Q: The target is a Band 7 domain-containing protein from Protostomia, possibly just one domain of it.

Target sequence: MTLQVESPCVYTSQGVPISVTGIAQVKIQGQNEDMLLTACEQFLGKQESEIQHIALVTLEGHQRAIMGSMTVEEIYKDRKKFSKQVFEVASSDLVNMGITVVSYTLKDIRDEE

Starting minibinder: SEKEQLERILKYLKNEELVKRYPPMLYVVLEKLARMHPNYKHGEEIRKNVKEAAEIFERYFAASPEEKKKLLEEFRKKVEKVLKLAIEDQ

Here is the predicted structure of the unmutated complex.
């Protein structure tokens, strides 16, 4: 499934507000046997909309954290570095929950001046 | 039942290794509880604690490994409190 990862008006390490739109491709892997995961899934359900929401919460959180750790210049000049960092940390978290990040691409950067 | 589902989550919440794998999923559980239950006896207290958990969860993403450990324990305690309140309202 394709997700639009929106982070409006996030302050960079310099305190400059920018907005970033990323595009992620994710897929559902098989279930693991973890009892806490299974208990949460029984309460939430396994519908595509619930899985999409879990993936978005995770991707949005990491995207914002990485935006806050970089300067505006770093994000504009090296989009691949930014995208790689988001991809790596989100993949690490989401795999535990049976979700594989296939790709993440920085779609748009907007200066909030 | 909802009570039984919540009790199962609460049972496994004590395992720190399990909790550190699933903070986003646990957060989504809390969001659902805050939205679904305006008629809960403890609904206002649940919503307050979910808001506090959201603040911890947001800081978690940007935290150093050492800070993540502390924030995860704070988050776990909030999840535990919300689950206990929701179970009491059943």

A: All structures and binding effects discussed here are inferred by computation, not observed in experiments.

Q: What happens with F to Y at position 57, in the binder's fourth helix?

A: The swap is predicted to weaken binding greatly. F57 rests against the target's V57, whereas the variant cannot be placed on the target reliably. Tyrosine adds only a hydroxyl, so this spot may have no room or partner for a polar group. The starting sequence remains the working design.

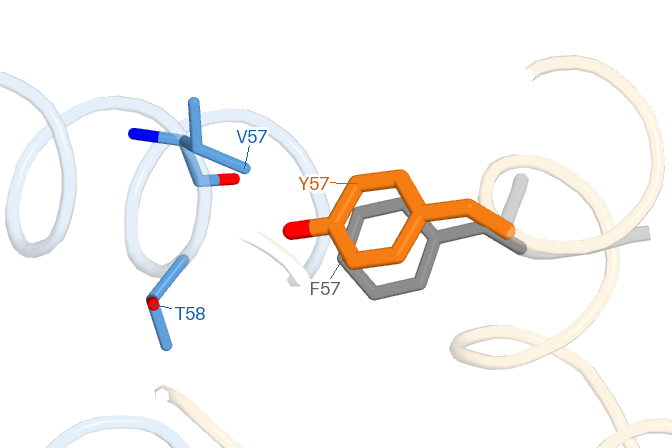
F to Y at binder position 57 near target V57 and T58, overlaid on the earlier pose, with the old side chain gray, the new one orange and target residues blue. In every panel, a dashed line is a polar contact in that particular model; the text goes by what most predictions agree on, which may be fewer bonds.

Q: And L to A at position 6, in the first helix?

A: Predicted binding is sharply reduced. L6 lies against the target's F43, and with alanine no dependable binding arrangement emerges. The methyl group is probably too short to replace leucine's hydrophobic contact, so L6 stays.

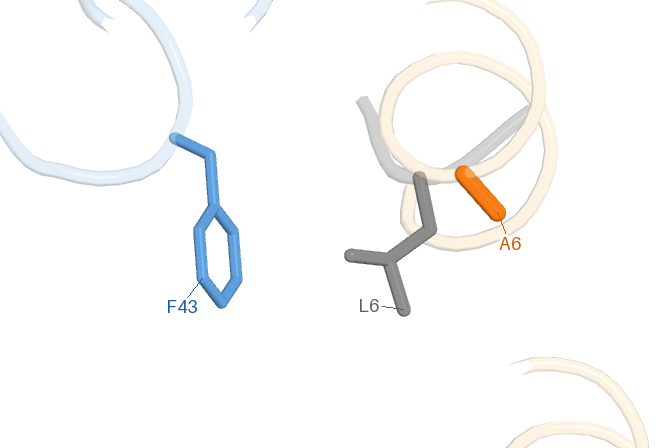
L to A at binder position 6 beside target F43, overlaid on the earlier pose.

Q: What about F to A at position 61, in the fourth helix?

A: This is predicted to be strongly deleterious. The binder's F61 covers target T58, G61 and H62, and without it the complex becomes uncertain. Glycine has no side chain, so the target's G61 likely offers a shallow hollow that a flat ring fills and alanine cannot. F61 is kept.

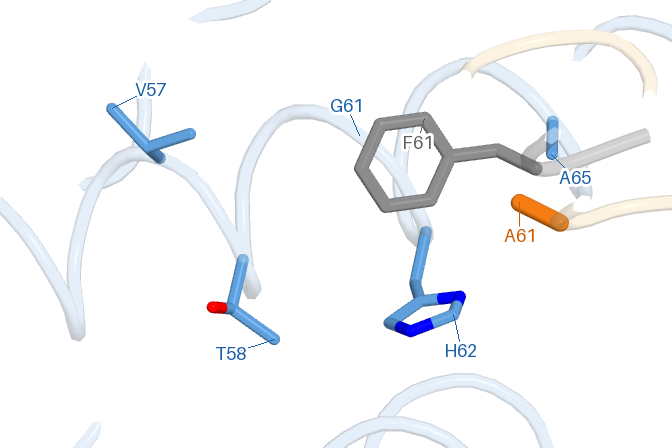
F to A at binder position 61, with target V57, T58, G61, H62 and A65.

Q: How does Y to P at position 22 fare, in the loop after the second helix?

A: The modelled interface deteriorates severely. Y22 hydrogen-bonds to the target's D34 and also contacts L36, L37, N96 and M97, while the proline variant has no trustworthy placement. Proline removes both ring and hydroxyl and restricts the backbone, any of which could matter. The swap is dropped.

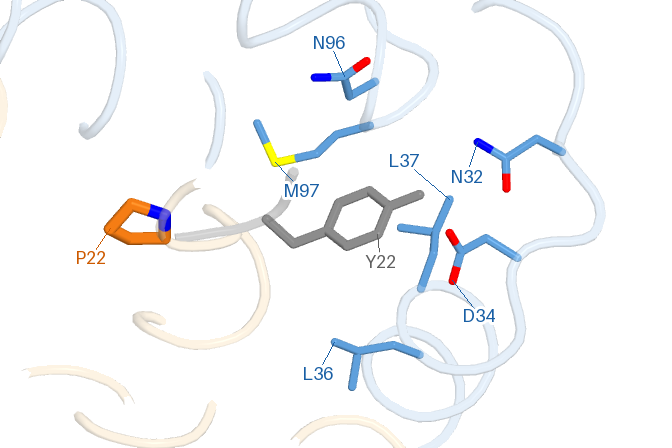
Y to P at binder position 22, overlaid on the earlier pose, with target N32, D34, L36, L37, N96 and M97.

Q: What does R to E at position 8 do, in the first helix?

A: It is predicted to be roughly neutral. R8 hydrogen-bonds to the target's Q42, and glutamate sits against target A39 instead. Neither that hydrogen bond nor the positive charge seems essential in this design. With no clear gain, the working design keeps R8.

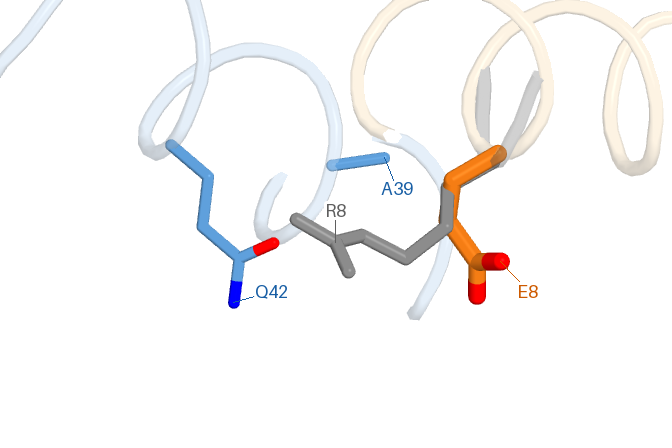
R to E at binder position 8, with target A39 and Q42.

Q: And Y to M at position 27, in the third helix?

A: Predicted binding is reduced. Y27 only grazes the target's V57, and methionine makes no consistent target contact. The binder's R8 and M36 gain contacts with target A39 and F43, respectively, without compensating. The ring may help hold the binder's shape, though the contacts leave the cause unclear. Y27 stays.

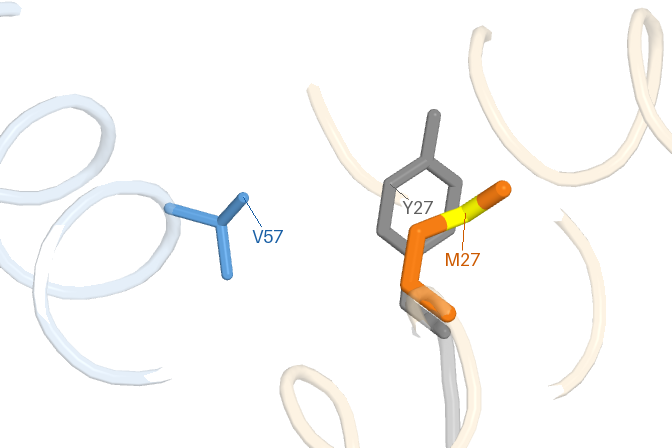
Y to M at binder position 27, beside target V57.

Q: What about R to V at position 21, in the second helix?

A: That is predicted to weaken binding substantially. R21 forms a salt bridge with the target's D34 and leans on N96, but the valine variant finds no convincing fit. Valine has neither arginine's reach nor its charge, and it suits helices less well. R21 is retained.

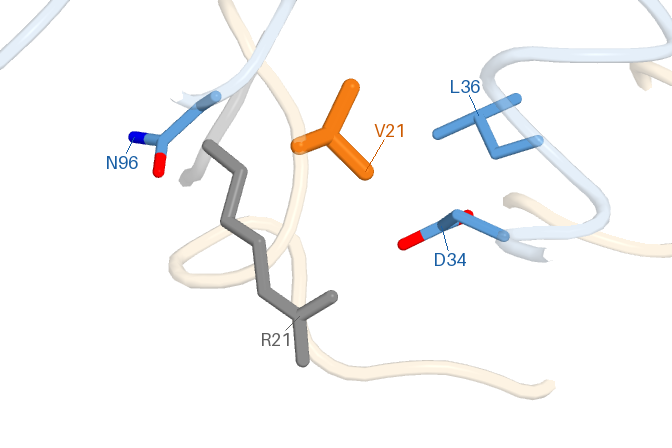
R to V at binder position 21, overlaid on the earlier pose, with target D34, L36 and N96.

Q: How about I to W at position 9, in the first helix?

A: The modelled interface improves. I9 nestles against target A39, C40 and F43, whereas tryptophan hydrogen-bonds to the backbone of F43, as the binder's Q5 now does too. Binder V28 loses contact with target I54, and binder F57 with target V57. The bulky indole, with its NH donor, seems to reseat the binder and anchor it to the target's main chain. This variant becomes the working design.

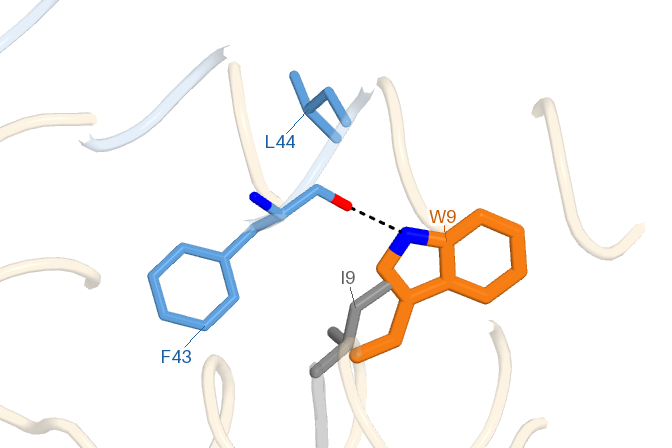
I to W at binder position 9, with target F43 and L44 and the old binder overlaid on the new pose.

Q: What follows from Y to L at position 12, in the same helix?

A: The swap is predicted to be beneficial. In the working design Y12 lies against the target's F43, and leucine keeps that partner, so the contacts alone do not explain the gain. A smaller, wholly nonpolar side chain that favors helices may fit better near W9. L12 joins W9 in the working design.

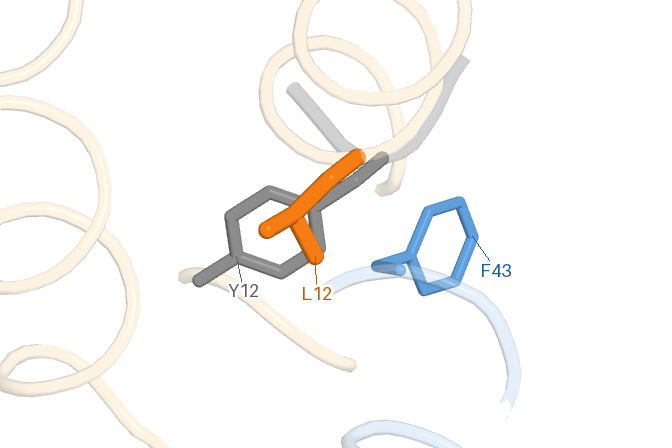
Y to L at binder position 12, beside target F43.

Q: And Y to L at position 22, in the loop?

A: Predicted binding is greatly reduced. Y22 now contacts target M35, L36 and M97 and hydrogen-bonds to the backbone of L36. Leucine reaches L36, L37 and M97 but lacks that bond, and the binder shifts. Its W9 settles against target A39, C40 and F43, while Q5 and W9 lose their bonds to F43's backbone and R8 loses touch with that residue. Tyrosine's ring and hydroxyl probably help set the whole orientation, so it stays.

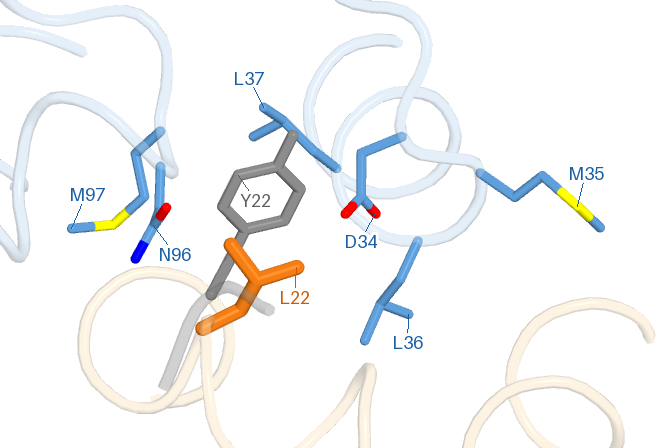
Y to L at binder position 22, with target D34, M35, L36, L37, N96 and M97.

Q: What about V to K at position 29, in the third helix?

A: The modelled interface deteriorates markedly. V29 just brushes the target's L44, while lysine lies against it, hydrogen-bonds to its backbone and forms a salt bridge with target E50. Binder R21 also pairs with target D34, but binder Q5 and Y22 lose their bonds to the backbones of target F43 and L36. A long, charged side chain may disturb the fit more than its new contacts repay. V29 is kept.

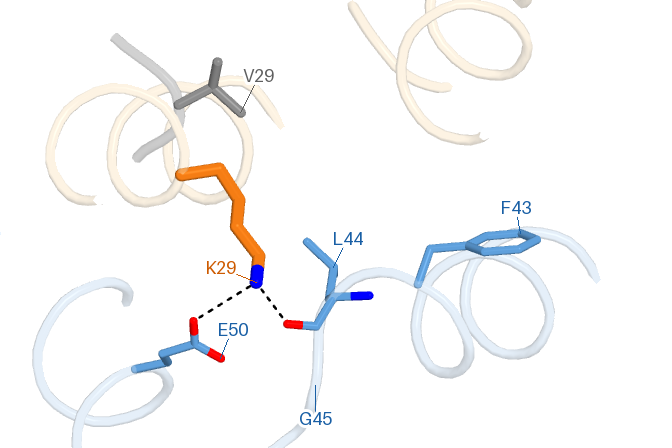
V to K at binder position 29, with target F43, L44, G45 and E50.

Q: How does F to A at position 61 fare with W9 and L12 in place?

A: Again it is predicted to be highly deleterious. Alanine still meets the target's G61 but gives up T58 and H62. The binder's E58 also loses some contact with target R64, although binder F57 regains target V57. The ring's broad coverage appears to matter in both backgrounds, and F61 remains.

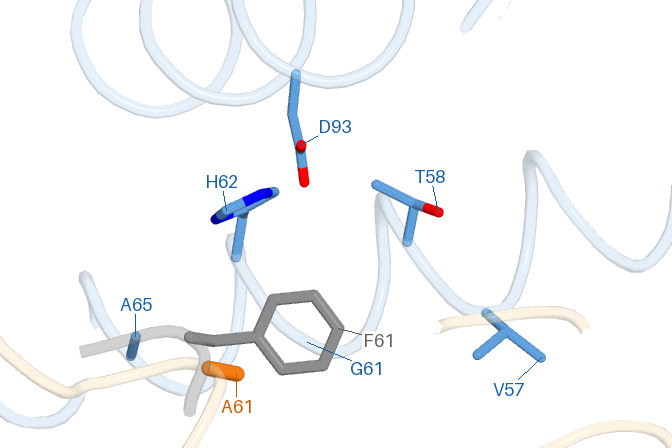
F to A at binder position 61, with target V57, T58, G61, H62, A65 and D93.

Q: And V to T at position 29?

A: This is predicted to weaken binding. Both side chains make only glancing contact with the target's L44, so the interface offers no explanation. Threonine resembles valine in shape but replaces a methyl with a hydroxyl. Together with lysine, it suggests that the position prefers a nonpolar residue, perhaps for the binder's own packing. Valine stays.

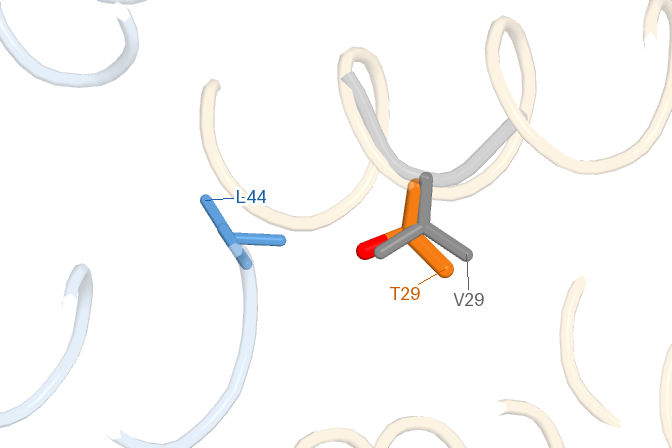
V to T at binder position 29, beside target L44.

Q: What does E to Y at position 58 do, in the fourth helix?

A: Predicted binding is reduced. The binder's E58 forms a salt bridge with target R64, while tyrosine lies against target G61 and R64 with no charge to offer. Binder L18 and F57 pick up target M35 and V57, but binder E31 comes close to the like-charged target E60. The lost charge pairing and possible repulsion likely outweigh the added contact, so E58 is retained.

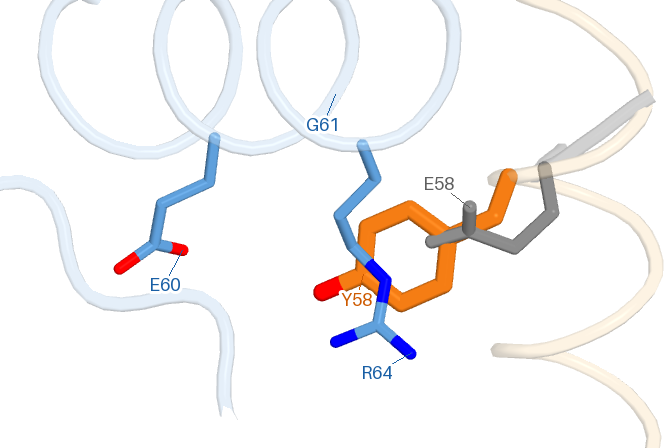
E to Y at binder position 58, with target E60, G61 and R64.

Q: What about R to F at position 8?

A: The swap is predicted to be severely deleterious. R8 now rests on the target's F43, and with phenylalanine the binder has no reliable position on the target. Glutamate was tolerated in the starting design, so a flexible polar side chain may suit this site better than a rigid ring, though the backgrounds differ. R8 stays.

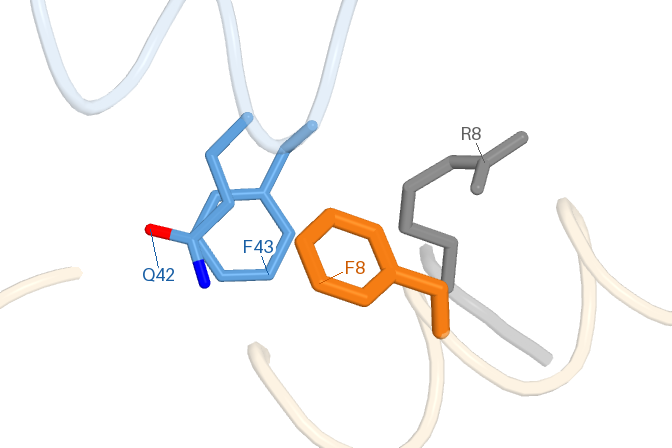
R to F at binder position 8, overlaid on the earlier pose, with target Q42 and F43.

Q: And Y to P at position 22, in the current working design?

A: Predicted binding is again drastically reduced. Y22 supplies contacts with target M35, L36 and M97 and the bond to L36's backbone, and proline leaves the complex poorly defined. Since leucine also fares badly, losing tyrosine's side chain probably matters beyond any strain from proline. The swap is set aside.

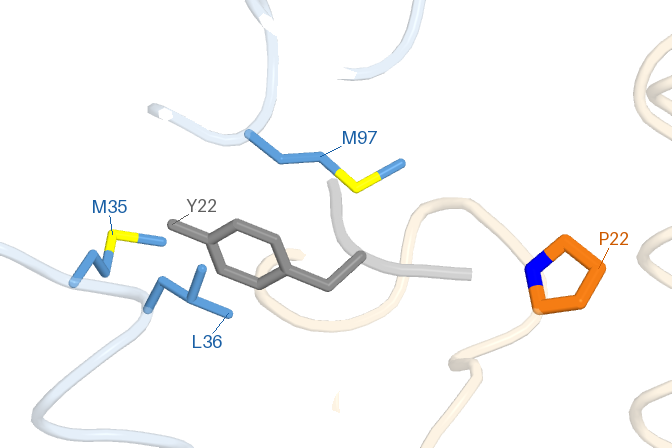
Y to P at binder position 22, overlaid on the earlier pose, with target M35, L36 and M97.

Q: How does R to E at position 21 turn out?

A: The modelled interface deteriorates sharply. Arginine and glutamate both touch the target's M35, and the only contact lost is between binder R8 and target F43, which hardly explains so large an effect. Valine and glutamate both remove a positive charge near the target's acidic D34, which may matter even without a direct salt bridge. R21 is kept.

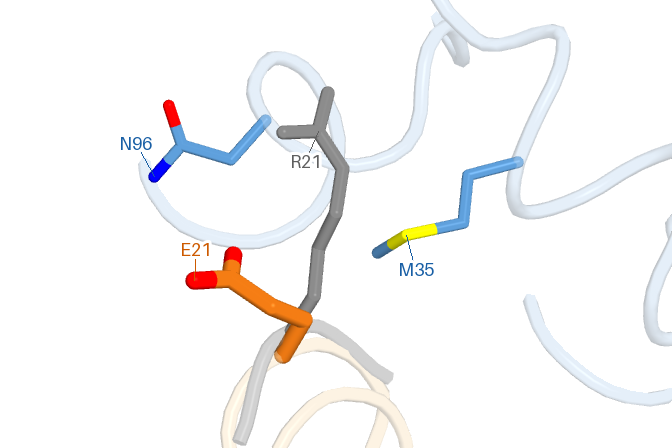
R to E at binder position 21, with target M35 and N96.

Q: Which design comes out best overall?

A: The one carrying I to W at position 9 and Y to L at position 12. Its predicted binding is much improved over the start, and its interface is modelled with confidence.

Final sequence: SEKEQLERWLKLLKNEELVKRYPPMLYVVLEKLARMHPNYKHGEEIRKNVKEAAEIFERYFAASPEEKKKLLEEFRKKVEKVLKLAIEDQ

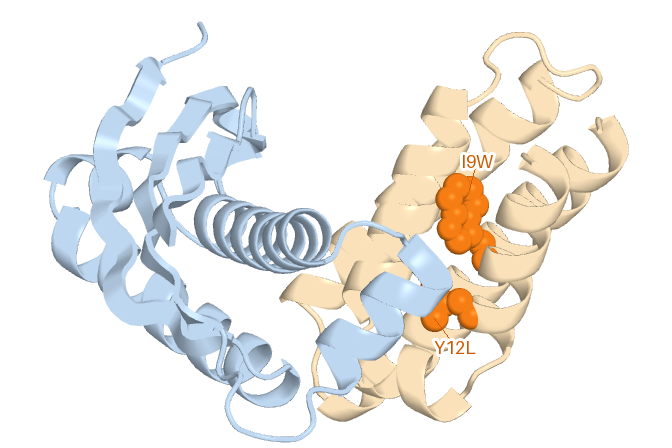
The whole final complex, with the target pale blue, the binder pale orange and the side chains that differ from the start as orange spheres.

Q: What does this target want from a binder?

A: The predictions favor nonpolar coverage of its helices, held in place by well-positioned polar bonds. Around target F43, that means tryptophan at binder position 9 and glutamine at 5 bonding to the backbone, leucine at 12 against the ring, and a flexible polar residue at 8. Position 22 calls for tyrosine, which covers target M35, L36 and M97 and bonds to L36's backbone, with arginine beside it at 21. Phenylalanine at 61 spans target T58, G61 and H62, and glutamate at 58 pairs with target R64.

Between these anchors, binder P24, M25 and V28 meet the surface around target L44, I54 and V57, while binder E31 and K32 pair with target H53 and E50. None of these binder positions is varied, so their preferences remain open.

The predictions disfavor shrinking the binder's L6 or F61, replacing Y22 or Y27, removing the charge at 21 or 58, adding polarity at 29 or 57, and placing phenylalanine at 8. They favor preserving the backbone hydrogen bonds over gaining new contacts at their expense.